User: My target is a Rieske 2Fe-2S domain-containing protein from Actinomycetes, possibly just one domain of it.

Target sequence: MRPVDVGSVEDFPDRAMTVVEVDGTEVGVCRWGSEFFAMRNRCPHQGGPVCSGFLQARLAGRCTAEGVEMEATPGEPVILCAWHRWEFSVRTGESAWDPRYKVRTYPVDVDGGRVLVRVGRGGRDG

Starting binder: MRRLIRQLEALIRKLNLDSLTMDVKREPNGKYRAKIVLTFPSGQLLSFYMPIPPDVDPEDGQQVTLRNEGGRITTEIRLAR

The predicted pose of the binder on its target:
């Protein structure tokens, strides 16, 4: 409920997921350009540390007569869990592969150069 | 499937990948979608989703692995559980 100060904006490299602890919960804080996101460091598939995976812009592919082409959506970060390479939207936590699975996300505010994360009701995990 | 695999082999060569995996899923509308994971020599991963053209004749749960072993590409096809 209450925002927790997790550090300065400078503590979070751009285009990276940084794992911090917020009220007993491991949270990945993602800086992506001018935006900050936060998600629980637990993959809903089998509990892996999803935020230690691989961060990318969302890519879509198309099979054409000339081969496979890819296009990025630069404003939409996704995280690939290293265990089984499931990917989730960093913005929404949703899996494009199976919409029944979602990573818990948390609100993030930036105030006076500080990054503030709100983790549920006193550290409730989602 | 052979034609899609040849296109994925071309992608491996174009991007100089270490390997590529493809997982196939049949969607509720009867069409198929692939999740493709690219592995670079650095260890970096990228992934994307791609609709599979119907003439490929894929099978739900197919897993394809292509590995680049010194310029020779080997292919393994399995069914996931």
């Amino acid at each position: 409920m209450r925002p927790v100060d997790v550090g300065s904006v400078e503590d979070f490299p751009d285009r990276a997921m940084t794992v911090v602890e917020v009220d007993g919960t491991e949270v990945g804080v993602c800086r992506w350009g001018s935006e900050f996101f936060a998600m629980r460091n637990r993959c809903p598939h089998q509990g892996g540390p999803v935020c230690s995976g691989f961060l990318q812009a969302r890519l879509a592919g198309r099979c054409t007569a000339e081969g496979v082409e890819m296009e990025a959506t630069p404003g939409e970060p996704v995280i690939l869990c290293a265990w089984h390479r499931w990917e989730f939207s960093v913005r929404t936590g949703e899996s494009a592969w199976d919409p029944r699975y979602k990573v818990r996300t948390y609100p993030v505010d930036v105030d006076g150069g500080r990054v503030l994360v709100r983790v549920g009701r006193g550290g409730r995990d989602g | 499937m052979r034609r899609l695999i040849r296109q994925l082999e071309a992608l491996i060569r174009k991007l100089n990948l270490d390997s590529l995996t493809m997982d196939v899923k049949r969607e509720p509308n009867g069409k198929y979608r692939a999740k493709i994971v690219l592995t670079f020599p650095s260890g970096q991963l990228l992934s994307f989703y791609m609709p599979i053209p119907p003439d490929v004749d894929p099978e739900d749960g197919q897993q394809v692995t292509l590995r680049n072993e010194g310029g020779r590409i080997t292919t393994e096809i399995r069914l996931a559980r």

Where is the site?

Model: It covers target strand residues including F54, Q56, L59 to T64, V68, M70, L80, R85 and E87, plus loop residues A96 and W97. The binder's third strand runs along it, hydrogen-bonding to Q56 and G61. All structures and outcomes here are predictions, with no affinity measurements behind them. Each candidate carries substitutions in the template, the best binder so far.

User: Take R33->Q, G43->P and S47->K. R33 hydrogen-bonds to target A96's backbone, G43 grazes target F54, and S47 meets target Q56 and L80. Is complex formation favoured or disfavoured?

Model: Strongly disfavoured in the prediction. No reliable binding pose emerges. Proline may distort the strand, but the three effects cannot be separated.

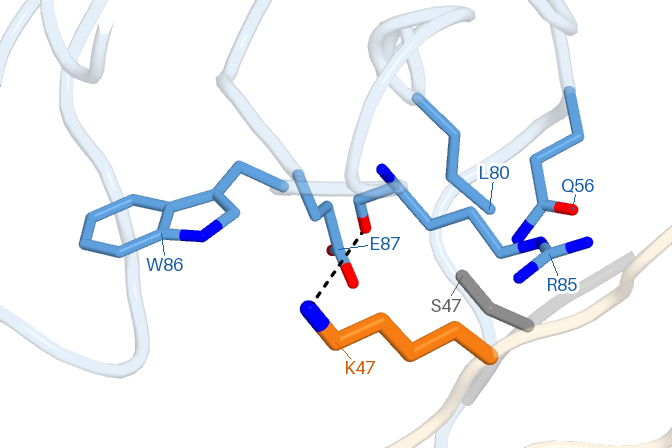
S47->K beside target Q56, L80 and E87, with the old side chain gray, the new one orange and target residues blue. Here and below, any dashes link polar atoms that lie close in one sampled model; the description keeps to bonds found in a majority of the models.

User: Is L11->T, R33->E and S47->A an upgrade? L11 lightly touches target V68 and M70.

Model: No, it's a large predicted downgrade. T11 hydrogen-bonds to target V68's backbone and A47 keeps serine's contacts, but E33 loses the bond to target A96, and binder Y49 loses one to target E87. No single cause is isolated.

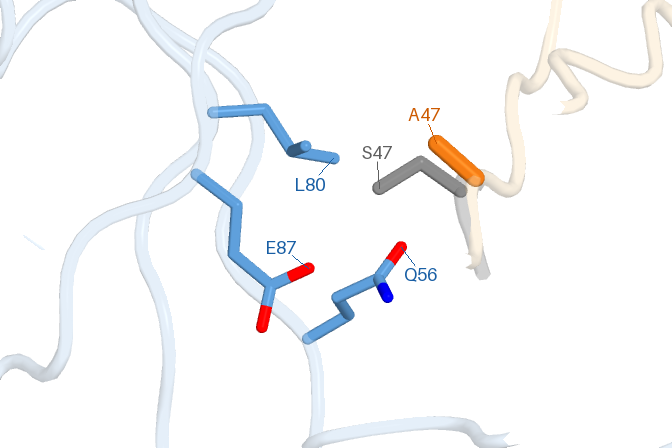
S47->A with target Q56, L80 and E87.

User: Assume T21->A, L46->Y and P53->M. T21 brushes target R85, L46 rests against target Q56 and L59, and P53 against target C63. Is binding predicted to drop?

Model: Yes, it is predicted to drop. Y46 keeps leucine's partners, while A21 and M53 have no stable ones. Losing the proline's contact may contribute.

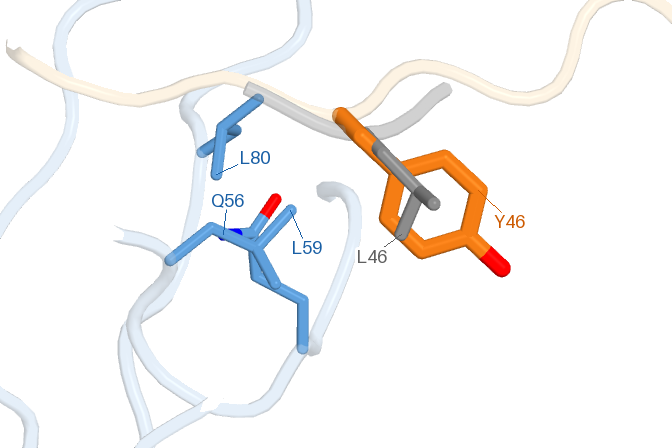
L46->Y with target Q56, L59 and L80.

User: P51 just reaches target G61. Is P51->T enhancing, neutral or detrimental?

Model: Neutral for predicted affinity. Threonine makes the same faint contact, so the ring seems dispensable.

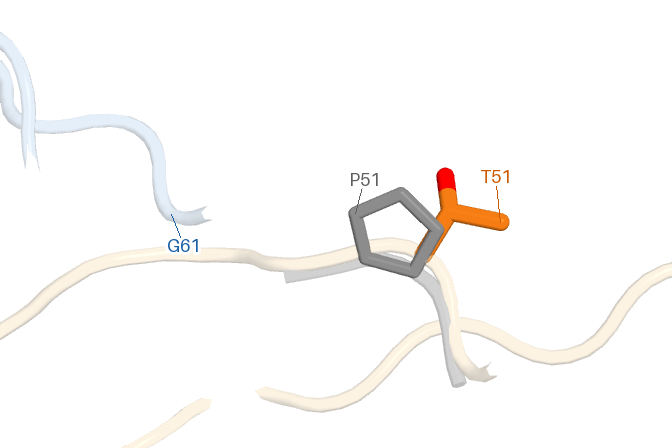
P51->T with target G61.

User: Q44 skims target F54 and L55. Does Q44->E favour complex formation?

Model: Predicted formation is essentially unaffected. E44 skims only target F54, and the charge finds no partner.

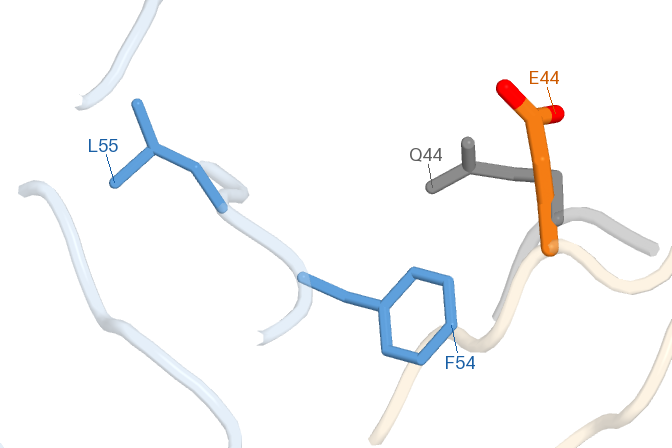
Q44->E with target F54 and L55.

User: Is R33->M, L46->Q and S47->I an upgrade? The old residues meet target A96, Q56, L59 and L80.

Model: Yes, it's a predicted upgrade, and becomes the template. M33 lies against target W97, while Q46 makes only light contacts. I47 keeps the backbone bond to target Q56 and the contact with L80, and adds E87. Isoleucine suits strands and methionine suits aromatic neighbours, which may help, though the credit belongs to the set.

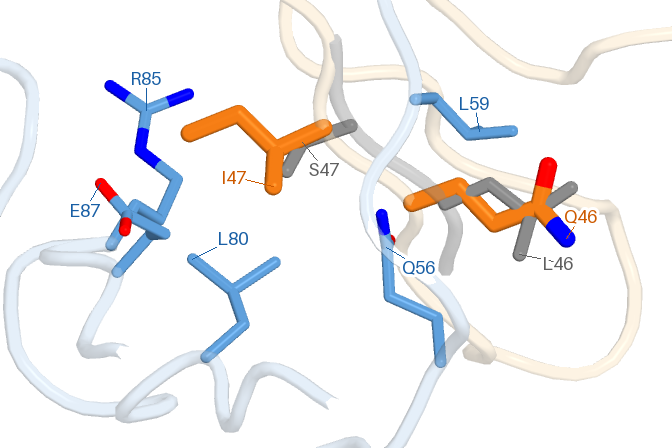
S47->I and L46->Q with target Q56, L59, L80, R85 and E87.

User: F48 covers target L59, A60, G61, V68 and M70. With F48->I, is binding expected to drop?

Model: Yes, sharply. I48 loses target G61 and V68, although binder Q46 and Y49 gain contacts with target L59. The smaller, branched side chain probably cannot span this hydrophobic patch.

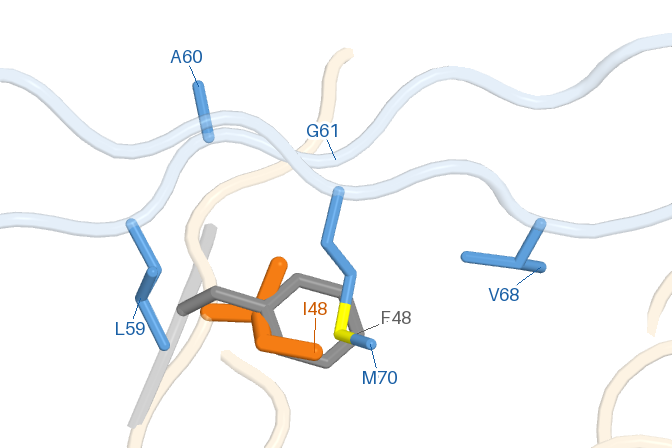
F48->I with target L59, A60, G61, V68 and M70.

User: Q44 now sits against target F54. How would you classify Q44->E here?

Model: Neutral in the prediction. The similarly shaped glutamate keeps that contact.

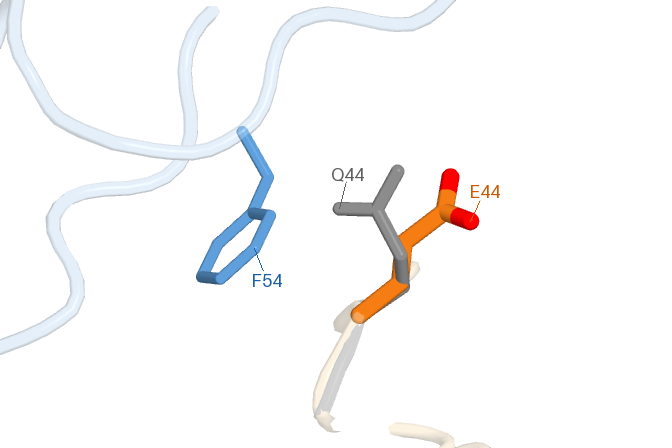
Q44->E with target F54.

User: Do L8->M, K25->Q and L45->R favour complex formation? L8 grazes target V68, K25 lies along target W97 and bonds to its backbone, and L45 contacts target F54 and L80.

Model: They are predicted to disfavour it heavily, leaving no dependable pose. Arginine may suit those hydrophobic neighbours poorly, or the lysine may be missed.

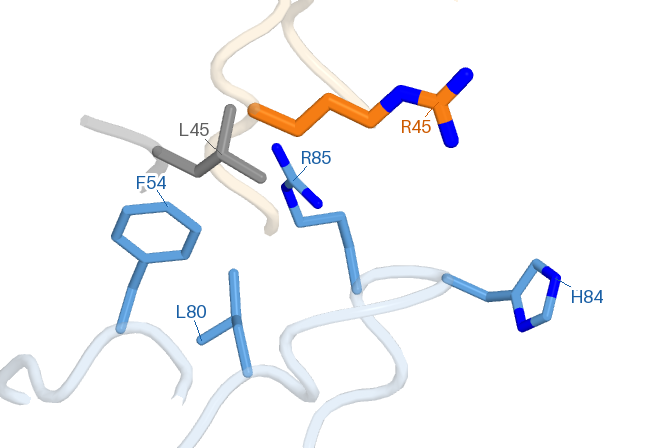
L45->R with target F54, L80, H84 and R85.

User: Is L8->K, T21->I and Y49->L an upgrade? L8 grazes target V68, and T21 now hydrogen-bonds to target R85. Y49 pairs with target G61's backbone, bonds to E87 and touches A96 and W97.

Model: No, it's a steep predicted downgrade, with no trustworthy pose. A charge at position 8 could disturb the binder's helix, but any of the three might be responsible.

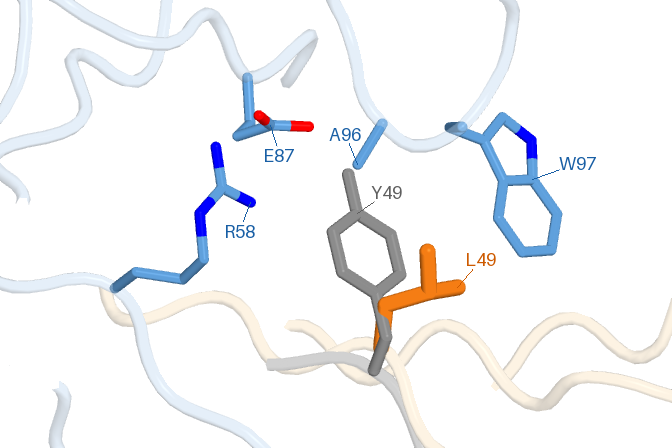
Y49->L overlaid on the template's pose, with target R58, E87, A96 and W97.

User: Q7 hydrogen-bonds to target T64's backbone and touches G67. Would Q7->A lower binding?

Model: No, it is predicted to stay level. A7 still touches target G67, and binder R3 takes over the hydrogen bond, perhaps compensating.

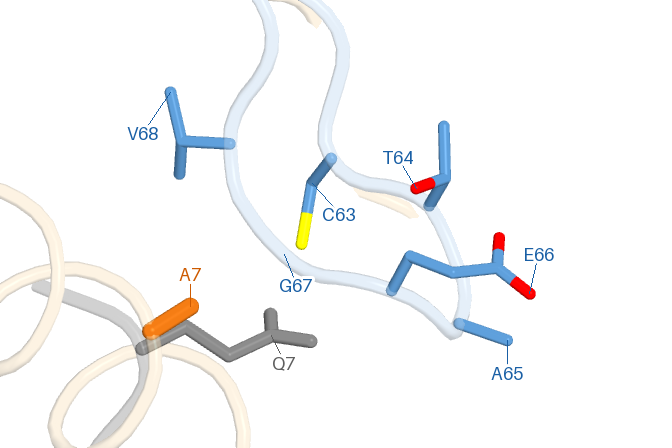
Q7->A with target T64, G67 and their neighbours.

User: Classify Y49->L alone, given tyrosine's contacts with target G61, E87, A96 and W97.

Model: Enhancing, by prediction, so it joins the template. L49 gives up target E87 but keeps the rest, and binder Q46 settles against target L59. A compact nonpolar side chain may fit better here. This also points to L8->K or T21->I in the earlier loss.

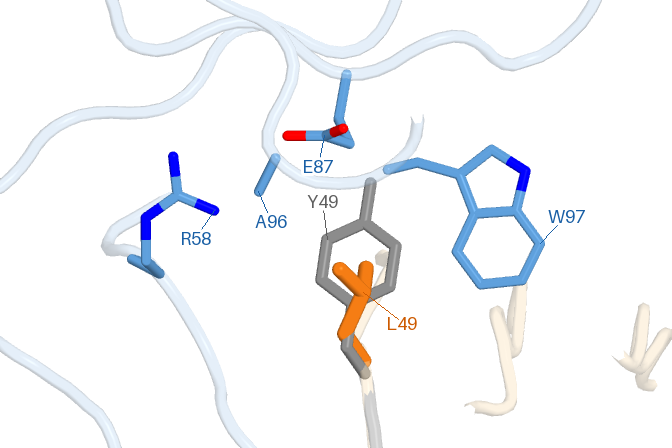
Y49->L with target R58, E87, A96 and W97.

User: Do Q7->A, Q44->E and L45->M favour complex formation? Q7 bonds to target T64 and A65, Q44 contacts target F54, and L45 target F54 and L80.

Model: The prediction barely moves. A7 loses its hydrogen bonds, E44 keeps target F54, M45 trades target L80 for R85, and binder Q46 eases off target L59. Methionine plausibly preserves enough hydrophobic cover.

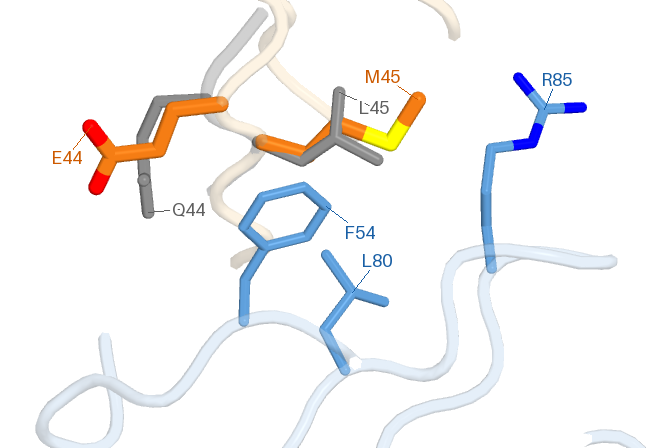
L45->M and Q44->E with target F54, L80 and R85.

User: K14 has no lasting target contact. Is K14->R an upgrade?

Model: No, it's a sideways move in predicted binding. R14 hydrogen-bonds to target V68's backbone, apparently to little benefit.

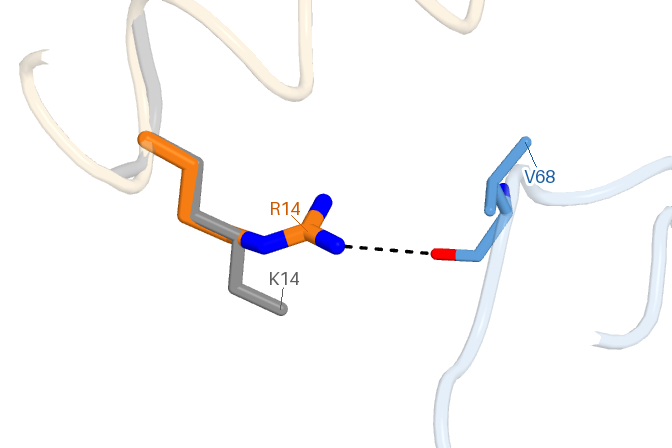
K14->R with target V68.

User: Assume N16->G, in a binder loop with no regular target contact. Does predicted binding drop?

Model: No, it stays level, probably because glycine also stays clear of the interface.

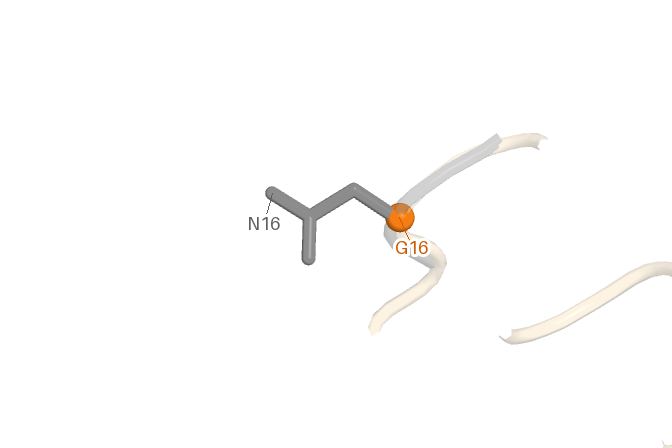
N16->G, with no target residue near enough to draw.

User: A34 brushes target W97. Classify A34->R.

Model: Severely detrimental in the prediction, with no credible pose. So faint a contact doesn't explain that, but the long, charged side chain may crowd the interface or the binder's own fold.

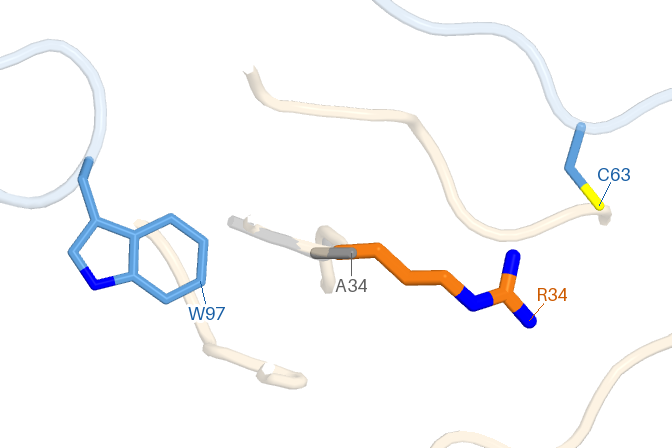
A34->R overlaid on the template's pose, with target C63 and W97.

User: Do N29->S, Q44->E and L45->M favour complex formation? N29 makes no consistent contact, Q44 meets target F54, and L45 target F54 and L80.

Model: Predicted formation is about unchanged. S29 stays clear, E44 keeps target F54, and M45 again swaps target L80 for R85, apparently an even trade.

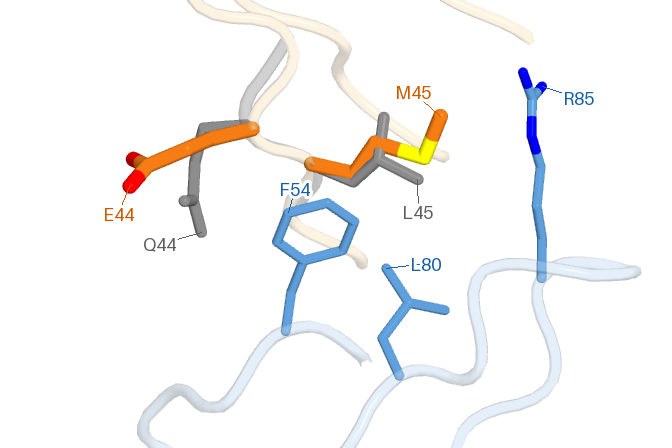
L45->M and Q44->E with target F54, L80 and R85.

User: Which design is best overall?

Model: The template carrying R33->M, L46->Q, S47->I and Y49->L. It has a confidently modelled interface and is predicted to bind far better than the start.

Final binder: MRRLIRQLEALIRKLNLDSLTMDVKREPNGKYMAKIVLTFPSGQLQIFLMPIPPDVDPEDGQQVTLRNEGGRITTEIRLAR

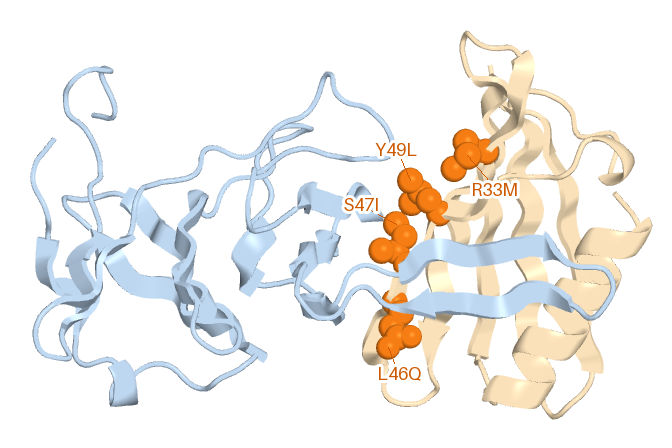
The final complex, with the target pale blue, the binder pale orange and substituted side chains as orange spheres.

User: What does this target want from a binder?

Model: The predictions favour a largely hydrophobic strand, anchored by backbone bonds from binder positions 47 and 49 to target Q56 and G61. Position 48 prefers phenylalanine's broad ring over isoleucine, and 49 prefers leucine over tyrosine. Position 45 accepts leucine or methionine beside target F54, while I47, M33 and Q46 are favoured as a set.

Binder M50 and P53 cover target C63, and K25 and K35 lie against target W97 while bonding to the target's backbone, though none is tested alone. Positions 7, 14, 16, 29, 44 and 51 tolerate the substitutions tried.

The predictions argue most clearly against isoleucine at 48 and arginine at 34. Proline at 43 and charges at 8, 45 or 47 are also suspect, but appear only alongside other substitutions.